# Antibody Fv variants against the alpha-amylase inhibitor Paim-1

Target, Paim-1 from Streptomyces olivaceoviridis: ASEPAPACVVMYESWRYTTAANNCADTVSVSVAYQDGATGPCATLPPGAVTTVGEGYLGEHGHPDHLALCPSS

Starting Fv, with heavy (HC) and light (LC) chains each numbered sequentially: VH: QVQLVQSGAEVKKPGSSVKVSCKASGYTFDDYALSWVRQAPGQGLEWIGGIVPLYGRANYNAKFQGRVTITVDKSTTTAYMELSSLRSEDTAVYFCAREGDDSEPPGFAVWGQGTTVTVSS VL: DIQMTQSPSSLSASVGDRVTITCKASQSIESFLAWYQQKPGKAPKFLIYAGTNRASGVPDRFSGSGSGTDFTLTISSLQPEDFATYFCQQHLGAPDTFGQGTKLEIK

Modelled complex:
Amino acid sequence: ASEPAPACVVMYESWRYTTAANNCADTVSVSVAYQDGATGPCATLPPGAVTTVGEGYLGEHGHPDHLALCPSS
Amino acid sequence: QVQLVQSGAEVKKPGSSVKVSCKASGYTFDDYALSWVRQAPGQGLEWIGGIVPLYGRANYNAKFQGRVTITVDKSTTTAYMELSSLRSEDTAVYFCAREGDDSEPPGFAVWGQGTTVTVSS
Amino acid sequence: DIQMTQSPSSLSASVGDRVTITCKASQSIESFLAWYQQKPGKAPKFLIYAGTNRASGVPDRFSGSGSGTDFTLTISSLQPEDFATYFCQQHLGAPDTFGQGTKLEIK
């Protein structure tokens, strides 16, 4: 089971994209977990990055639930 | 290179409809949100709505709800915006713009050239 | 809807001047703010994303700062090609909304 992302990595949901902002001091790798149980791909975010991490809530998996730590492979 | 090419200028009477096209090239059309934004003469920018072609469902500014339909044709990588029940205040330049992406930052990075729609009696 | 208010509405300046344009959101938009440059008869050009980051190909003289509700676009040394109208845009909440624009004119 994947561990939840630190609170300093913030998720924003939108109709178009799900976005993560890394407000932590360190690089963090995260994936989005959707309420339907699906997960998005692992994204590596340097400090200060604001980037798309998955489909928005009009997409196939509906609303995201949270961000989880993922191994960057 | 990423390009958005729009259909030509339109002159319309009040009460009619207009359908503007936006042909996209140079990127994976299905994966990127595409928005429609208009600018009345001498005025600022107003978001009409948008669609991610993969999802097939549009999101609309409530101001235009009931008068606007945004669709895509994935086979021709073309987006459409149809505005009905036209009024003189709908006179504007209509832009399509590609929104955020996997490889570029959030925002309207690529814009079409604009389509002038004039509504007059 | 999130209202975006720019100031000033217009500004006269000379080549070489440092200018600042501000944008205020009616509620926190975190860092979900973009800046655009628009010249007459043209589509807007992408300048700044996420409040502070320059888009590809944008000269170093352009910088963005701020978060939450108060944002600033700064041009450190105006060039002749910088005379244009500038817009901010929030994209945190639908509908996307734009500031009313700031027209930057040559003195």

All structures and binding effects here are model predictions, and experiments might show something different.

## Mutant 1

The mutations are HC Glu99 to Asp, HC Asp102 to Pro and LC Ala94 to Asp. Originally, HC Glu99 forms a salt bridge with target Arg16, while the other two graze target Thr52 and Trp15, respectively.

The set is predicted to boost binding and becomes the current lead. The shorter HC Asp99 keeps the salt bridge, HC Pro102 makes a backbone hydrogen bond to target Thr52, and LC Asp94 stays peripheral. Proline may steady CDR-H3, though its effect is not isolated.

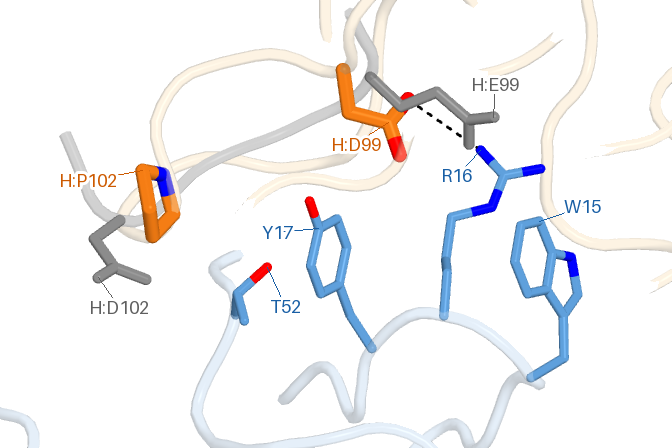
HC Glu99 to Asp and Asp102 to Pro, with old side chains gray, new ones orange, and target Trp15, Arg16, Tyr17 and Thr52 blue. Only one of the repeated predictions is pictured each time, with dashes for its possible hydrogen bonds; the description keeps to bonds found in a majority of the models.

## Mutant 2

HC Gly50 to Met, Tyr55 to Arg and Pro102 to Tyr come together. The glycine lies near target Trp15, the tyrosine rests against target Arg16, Glu55, Leu58 and Gly59, and the proline bonds to target Thr52.

The calculation strongly disfavors this mutant. HC Arg55 pairs with target Glu55, but the pose shifts, and HC Tyr102 meets target Pro41 through Ala43. Added bulk, including HC Met50 against target Trp15 and Arg16, may displace the binder.

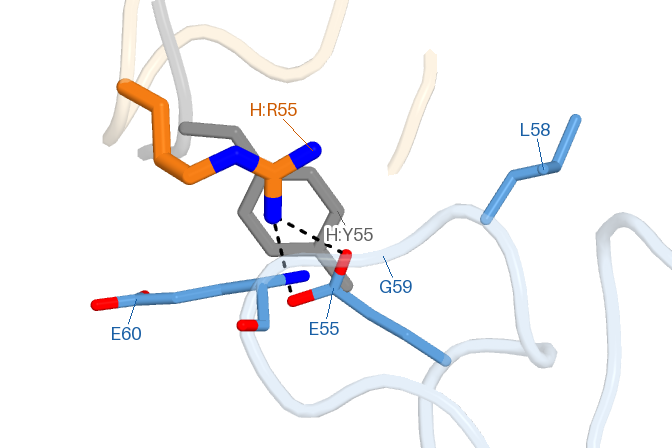
HC Tyr55 to Arg, with the two binders superimposed, beside target Glu55, Leu58, Gly59 and Glu60.

## Mutant 3

This mutant combines HC Tyr32 to Trp, Gly50 to Tyr, Asp99 to Met and Glu104 to Thr. The aspartate pairs with target Arg16; the others lightly touch target Tyr17, Trp15 and Thr52.

Predicted binding diminishes sharply. The model cannot place the binder reliably, so there are no contacts to interpret. Losing the salt bridge and crowding HC position 50 are plausible causes.

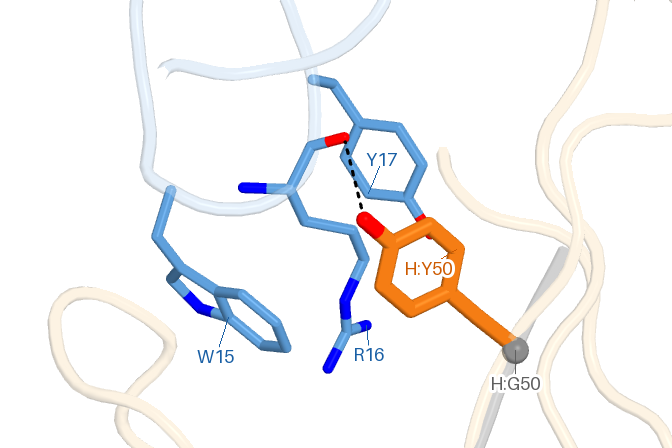
HC Gly50 to Tyr, with the two binders superimposed, beside target Trp15, Arg16 and Tyr17.

## Mutant 4

HC Val52 to Leu and Pro106 to Trp join LC His91 to Thr and Gly93 to Tyr. The first three old residues contact target Arg16, the histidine only faintly; the glycine has no steady partner.

Favored by the calculation, this becomes the current lead. HC Leu52 reaches target Trp15, Arg16 and Leu58, and HC Trp106 covers target Tyr17, Thr19 and Val50 through Thr52. The new LC residues make little contact. Broader packing may help, but no single mutation can take the credit.

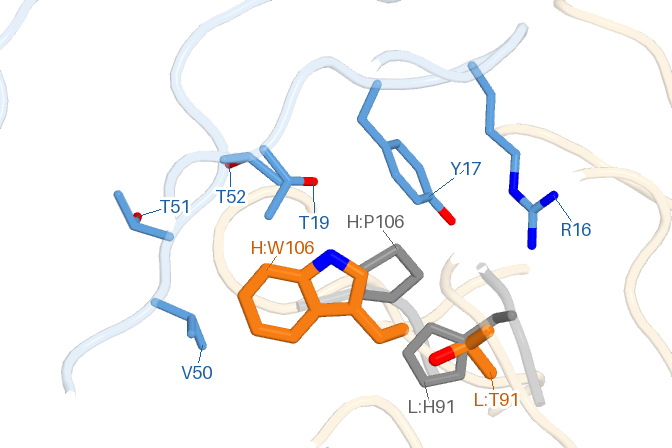
HC Pro106 to Trp and LC His91 to Thr, with target Arg16, Tyr17, Thr19 and Val50 through Thr52.

## Mutant 5

LC Ser31 to Asn alters a residue that skims target Val50.

Predicted binding is essentially unchanged, and the current lead stays. Asparagine makes the same marginal contact, probably too little to matter.

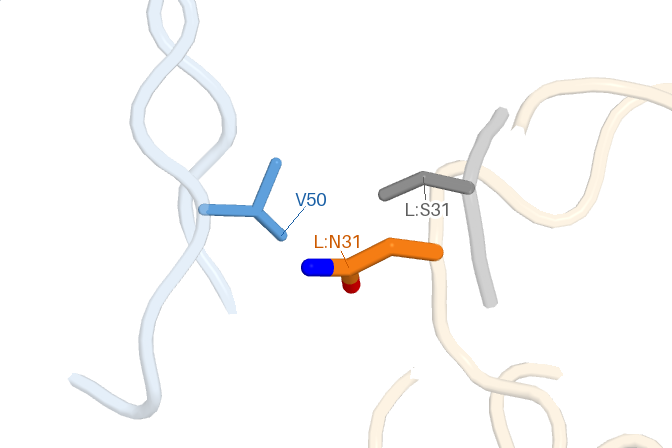
LC Ser31 to Asn beside target Val50.

## Mutant 6

HC Pro102 to Thr, HC Trp106 to Gln and LC Glu30 to Ala replace the tryptophan covering the target's strands and two residues hydrogen-bonded to target Thr52 and Tyr12.

The combination is predicted to diminish binding. HC Gln106 hydrogen-bonds to target Thr19 and Thr52, but HC Thr102 loses contact and LC Ala30 cannot bond to target Tyr12. The new polar contacts apparently fail to offset the losses.

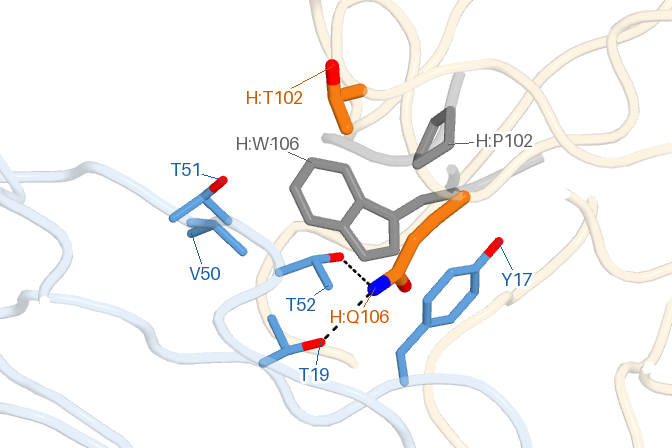
HC Trp106 to Gln and Pro102 to Thr, with target Tyr17, Thr19 and Val50 through Thr52.

## Mutant 7

HC Arg57 to Lys changes a CDR-H2 residue that hydrogen-bonds to the backbone of target Leu58 and Gly59.

The calculation shows no clear preference, so arginine stays. Lysine loses those bonds but still leans on target Leu58, suggesting that they add little.

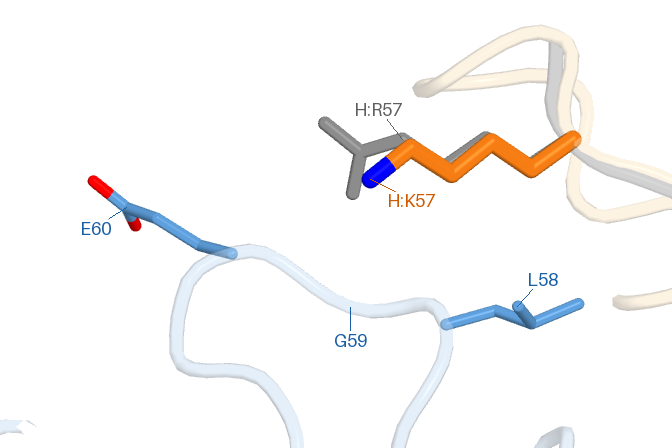
HC Arg57 to Lys beside target Leu58, Gly59 and Glu60.

## Mutant 8

LC Leu92 to Tyr enlarges a CDR-L3 side chain resting against target Tyr12.

Modelled binding holds level, and leucine is retained. The new ring lies against target Tyr17 and Thr19 instead, perhaps an even trade.

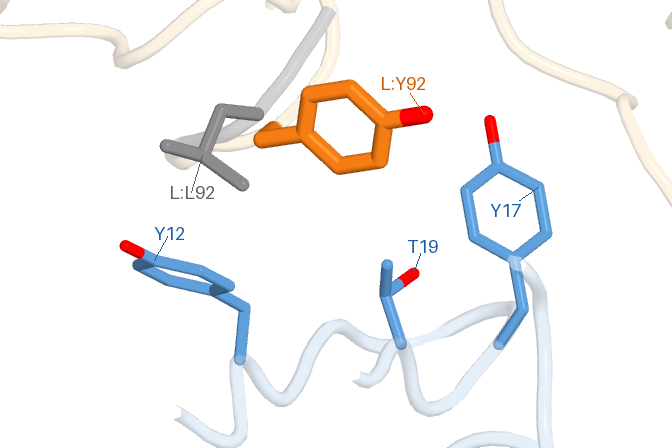
LC Leu92 to Tyr with target Tyr12, Tyr17 and Thr19.

## Mutant 9

HC Trp106 to Thr removes the ring spanning target Tyr17, Thr19 and Val50 through Thr52.

The predicted effect is neutral, and the current lead stands. Threonine has no lasting contact, but the backbones of HC Asp101 and Glu104 gain hydrogen bonds to target Tyr17. The loop may compensate, making tryptophan dispensable.

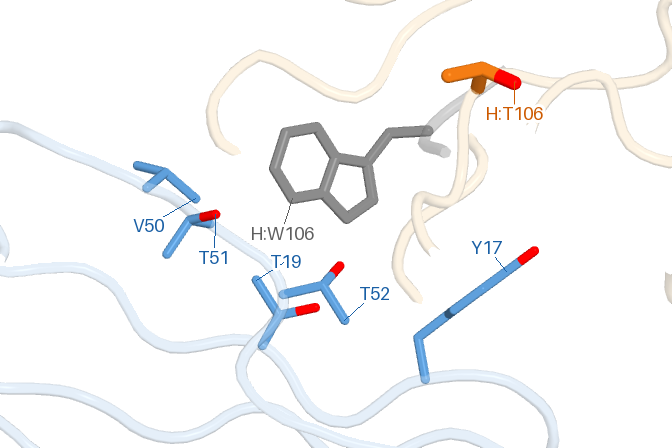
HC Trp106 to Thr with target Tyr17, Thr19 and Val50 through Thr52.

## Mutant 10

HC Pro105 to Met and Trp106 to Leu accompany LC Asp94 to Leu. Both old HC residues touch target Tyr17 and Thr52, while the aspartate hydrogen-bonds to target Ser14 and Tyr57.

This set is disfavored by the calculation. HC Met105 takes over some tryptophan contacts, HC Leu106 keeps only target Tyr17, and LC Leu94 loses the hydrogen bonds. That loss, or a looser CDR-H3, could be responsible.

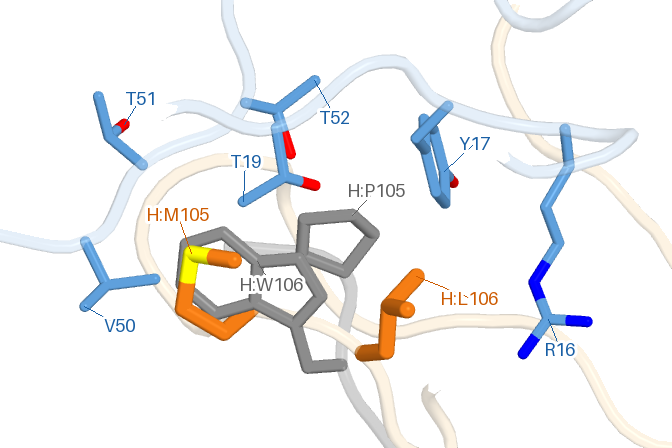
HC Trp106 to Leu and Pro105 to Met, with target Arg16, Tyr17, Thr19 and Val50 through Thr52.

## Mutant 11

LC Phe32 to Val shrinks a CDR-L1 residue lying against target Thr19 and Val50.

The mutation is predicted to boost binding and enters the current lead. Valine only brushes target Val50, but LC Glu30, Leu92 and Asp94 gain contacts with target Ala21, Thr19 and Ser14, respectively. Removing the ring may let these neighbors settle closer.

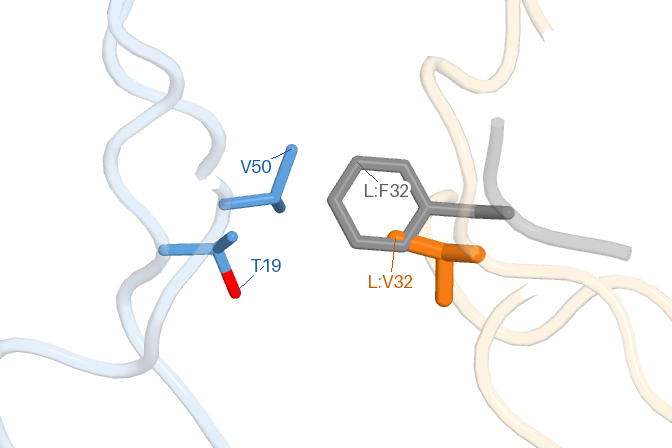
LC Phe32 to Val beside target Thr19 and Val50.

## Mutant 12

Here the mutations are HC Leu52 to Met, Tyr55 to Lys and Pro105 to Met. The leucine contacts target Trp15, Arg16 and Leu58, the tyrosine hydrogen-bonds to target Glu55, and the proline meets target Tyr17 and Thr52.

Computed binding hardly moves, so none is kept. HC Met52 adds target Gly59, HC Lys55 retains only target Glu60, and HC Met105 disengages. New backbone bonds from HC Ser103 to target Thr51 and Thr52 may balance the losses.

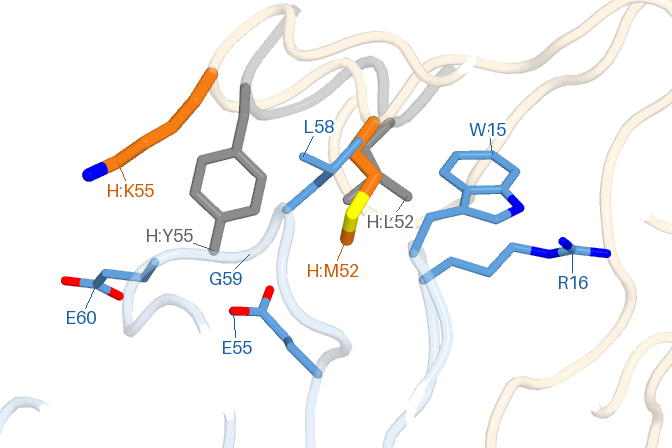
HC Leu52 to Met and Tyr55 to Lys, with target Trp15, Arg16, Glu55 and Leu58 through Glu60.

## Mutant 13

HC Trp106 to Phe comes with LC Glu30 to Tyr and Pro95 to Asp. The tryptophan covers target Thr19 and Val50 through Thr52, the glutamate hydrogen-bonds to target Tyr12 and Asn23, and the proline has no stable contact.

The calculation disfavors the trio. LC Tyr30 preserves the hydrogen bonds, but HC Phe106 touches only target Thr52, HC Pro105 loses its packing, and LC Asp95 finds no target partner. Reduced CDR-H3 contact may outweigh the light chain's gains.

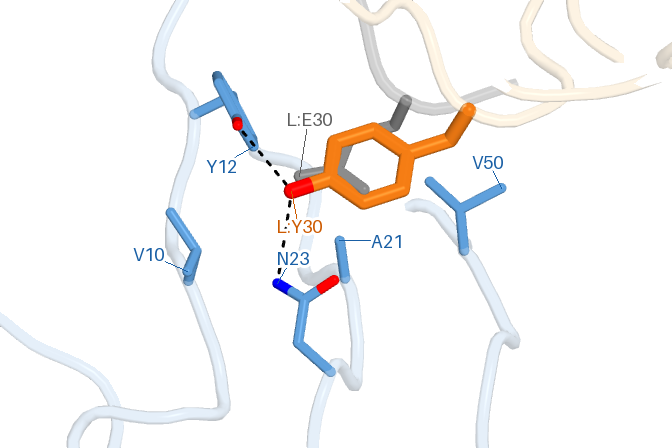
LC Glu30 to Tyr with target Val10, Tyr12, Ala21, Asn23 and Val50.

## Mutant 14

HC Ser35 to Phe, Asn59 to Val and Asp99 to Trp join LC Thr91 to Leu. The aspartate pairs with target Arg16, and the asparagine contacts target Trp15 and Tyr57. The serine and threonine skim the target's Ser14 to Arg16 loop.

A large drop in binding is predicted. HC Phe35 and Trp99 both press against target Arg16, HC Val59 loses the hydrogen bond to target Tyr57, and LC Leu91 remains marginal. Surrounding the arginine with bulk while removing a countercharge is a likely cost.

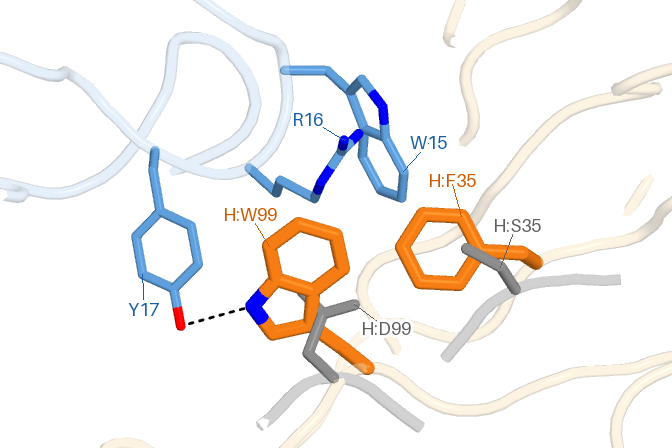
HC Asp99 to Trp and Ser35 to Phe, with target Trp15, Arg16 and Tyr17.

## Mutant 15

HC Pro102 to His, Pro105 to Ser and Trp106 to Leu all replace residues touching target Thr52, the first only lightly.

Together they diminish predicted binding. HC His102 has no steady contact, HC Ser105 meets target Tyr17, and HC Leu106 meets target Tyr17 and Thr52. Replacing both prolines may loosen the loop.

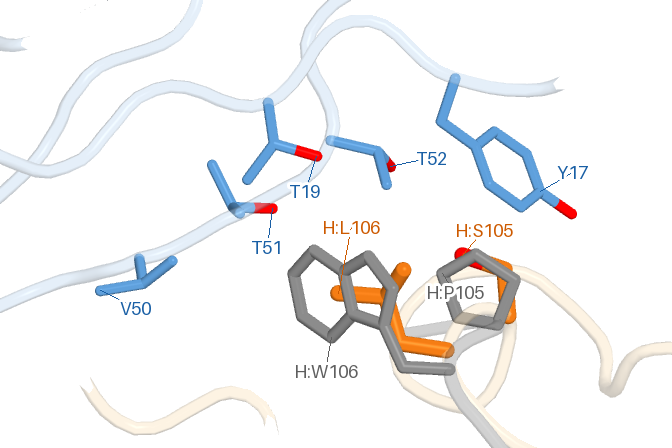
HC Trp106 to Leu and Pro105 to Ser, with target Tyr17, Thr19 and Val50 through Thr52.

## Mutant 16

LC Ser31 to Asn returns, now beside LC Val32, with the serine still grazing target Val50.

The calculation rates it about equal to the current lead, and serine stays. Asparagine sits more fully against target Val50, but the contacts do not explain why this brings no gain.

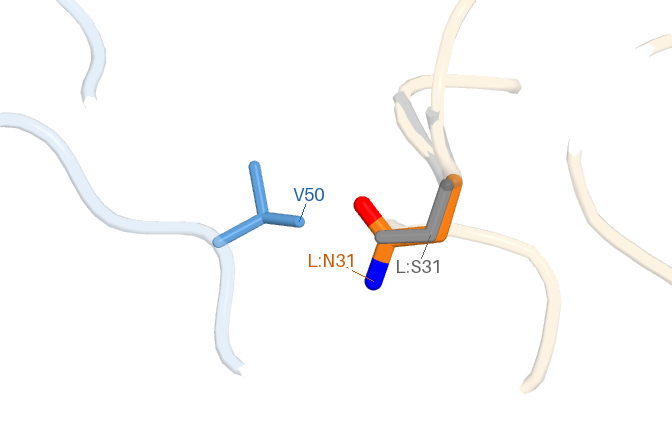
LC Ser31 to Asn with target Val50.

## What the predictions favor against Paim-1

The best design carries the mutations of mutants 1, 4 and 11 and is strongly favored over the start by the calculation: VH: QVQLVQSGAEVKKPGSSVKVSCKASGYTFDDYALSWVRQAPGQGLEWIGGILPLYGRANYNAKFQGRVTITVDKSTTTAYMELSSLRSEDTAVYFCARDGDPSEPWGFAVWGQGTTVTVSS VL: DIQMTQSPSSLSASVGDRVTITCKASQSIESVLAWYQQKPGKAPKFLIYAGTNRASGVPDRFSGSGSGTDFTLTISSLQPEDFATYFCQQTLYDPDTFGQGTKLEIK

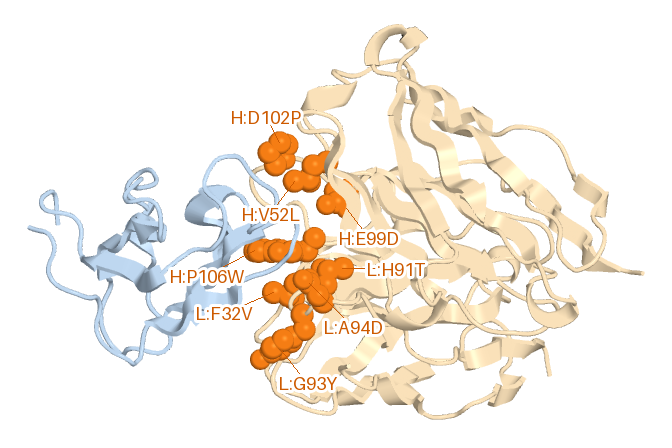
The final complex, with the target pale blue, the binder pale orange and side chains that differ from the start as orange spheres.

The predictions favor acidic partners for target Arg16, supplied by HC Asp99 and LC Asp96, and nonpolar packing around target Trp15 from HC Ala33, Trp47 and Leu52. They also favor hydrogen-bonding side chains at LC 30, facing target Tyr12 and Asn23, and LC 94, facing target Ser14 and Tyr57, though that evidence comes from combined mutations. The one isolated gain is valine over phenylalanine at LC 32.

HC Pro105 and Trp106 cover the target's strands around Tyr17 and Thr52, while HC Tyr55 and Arg57 meet its Glu55 to Glu60 stretch. There is some latitude, since threonine at HC 106, lysine at HC 57 and tyrosine at LC 92 are each tolerated.

The predictions disfavor replacing HC Trp106 together with nearby prolines. They most strongly disfavor combinations that put bulky residues at HC 35 or 50, with or without loss of the acid at HC 99.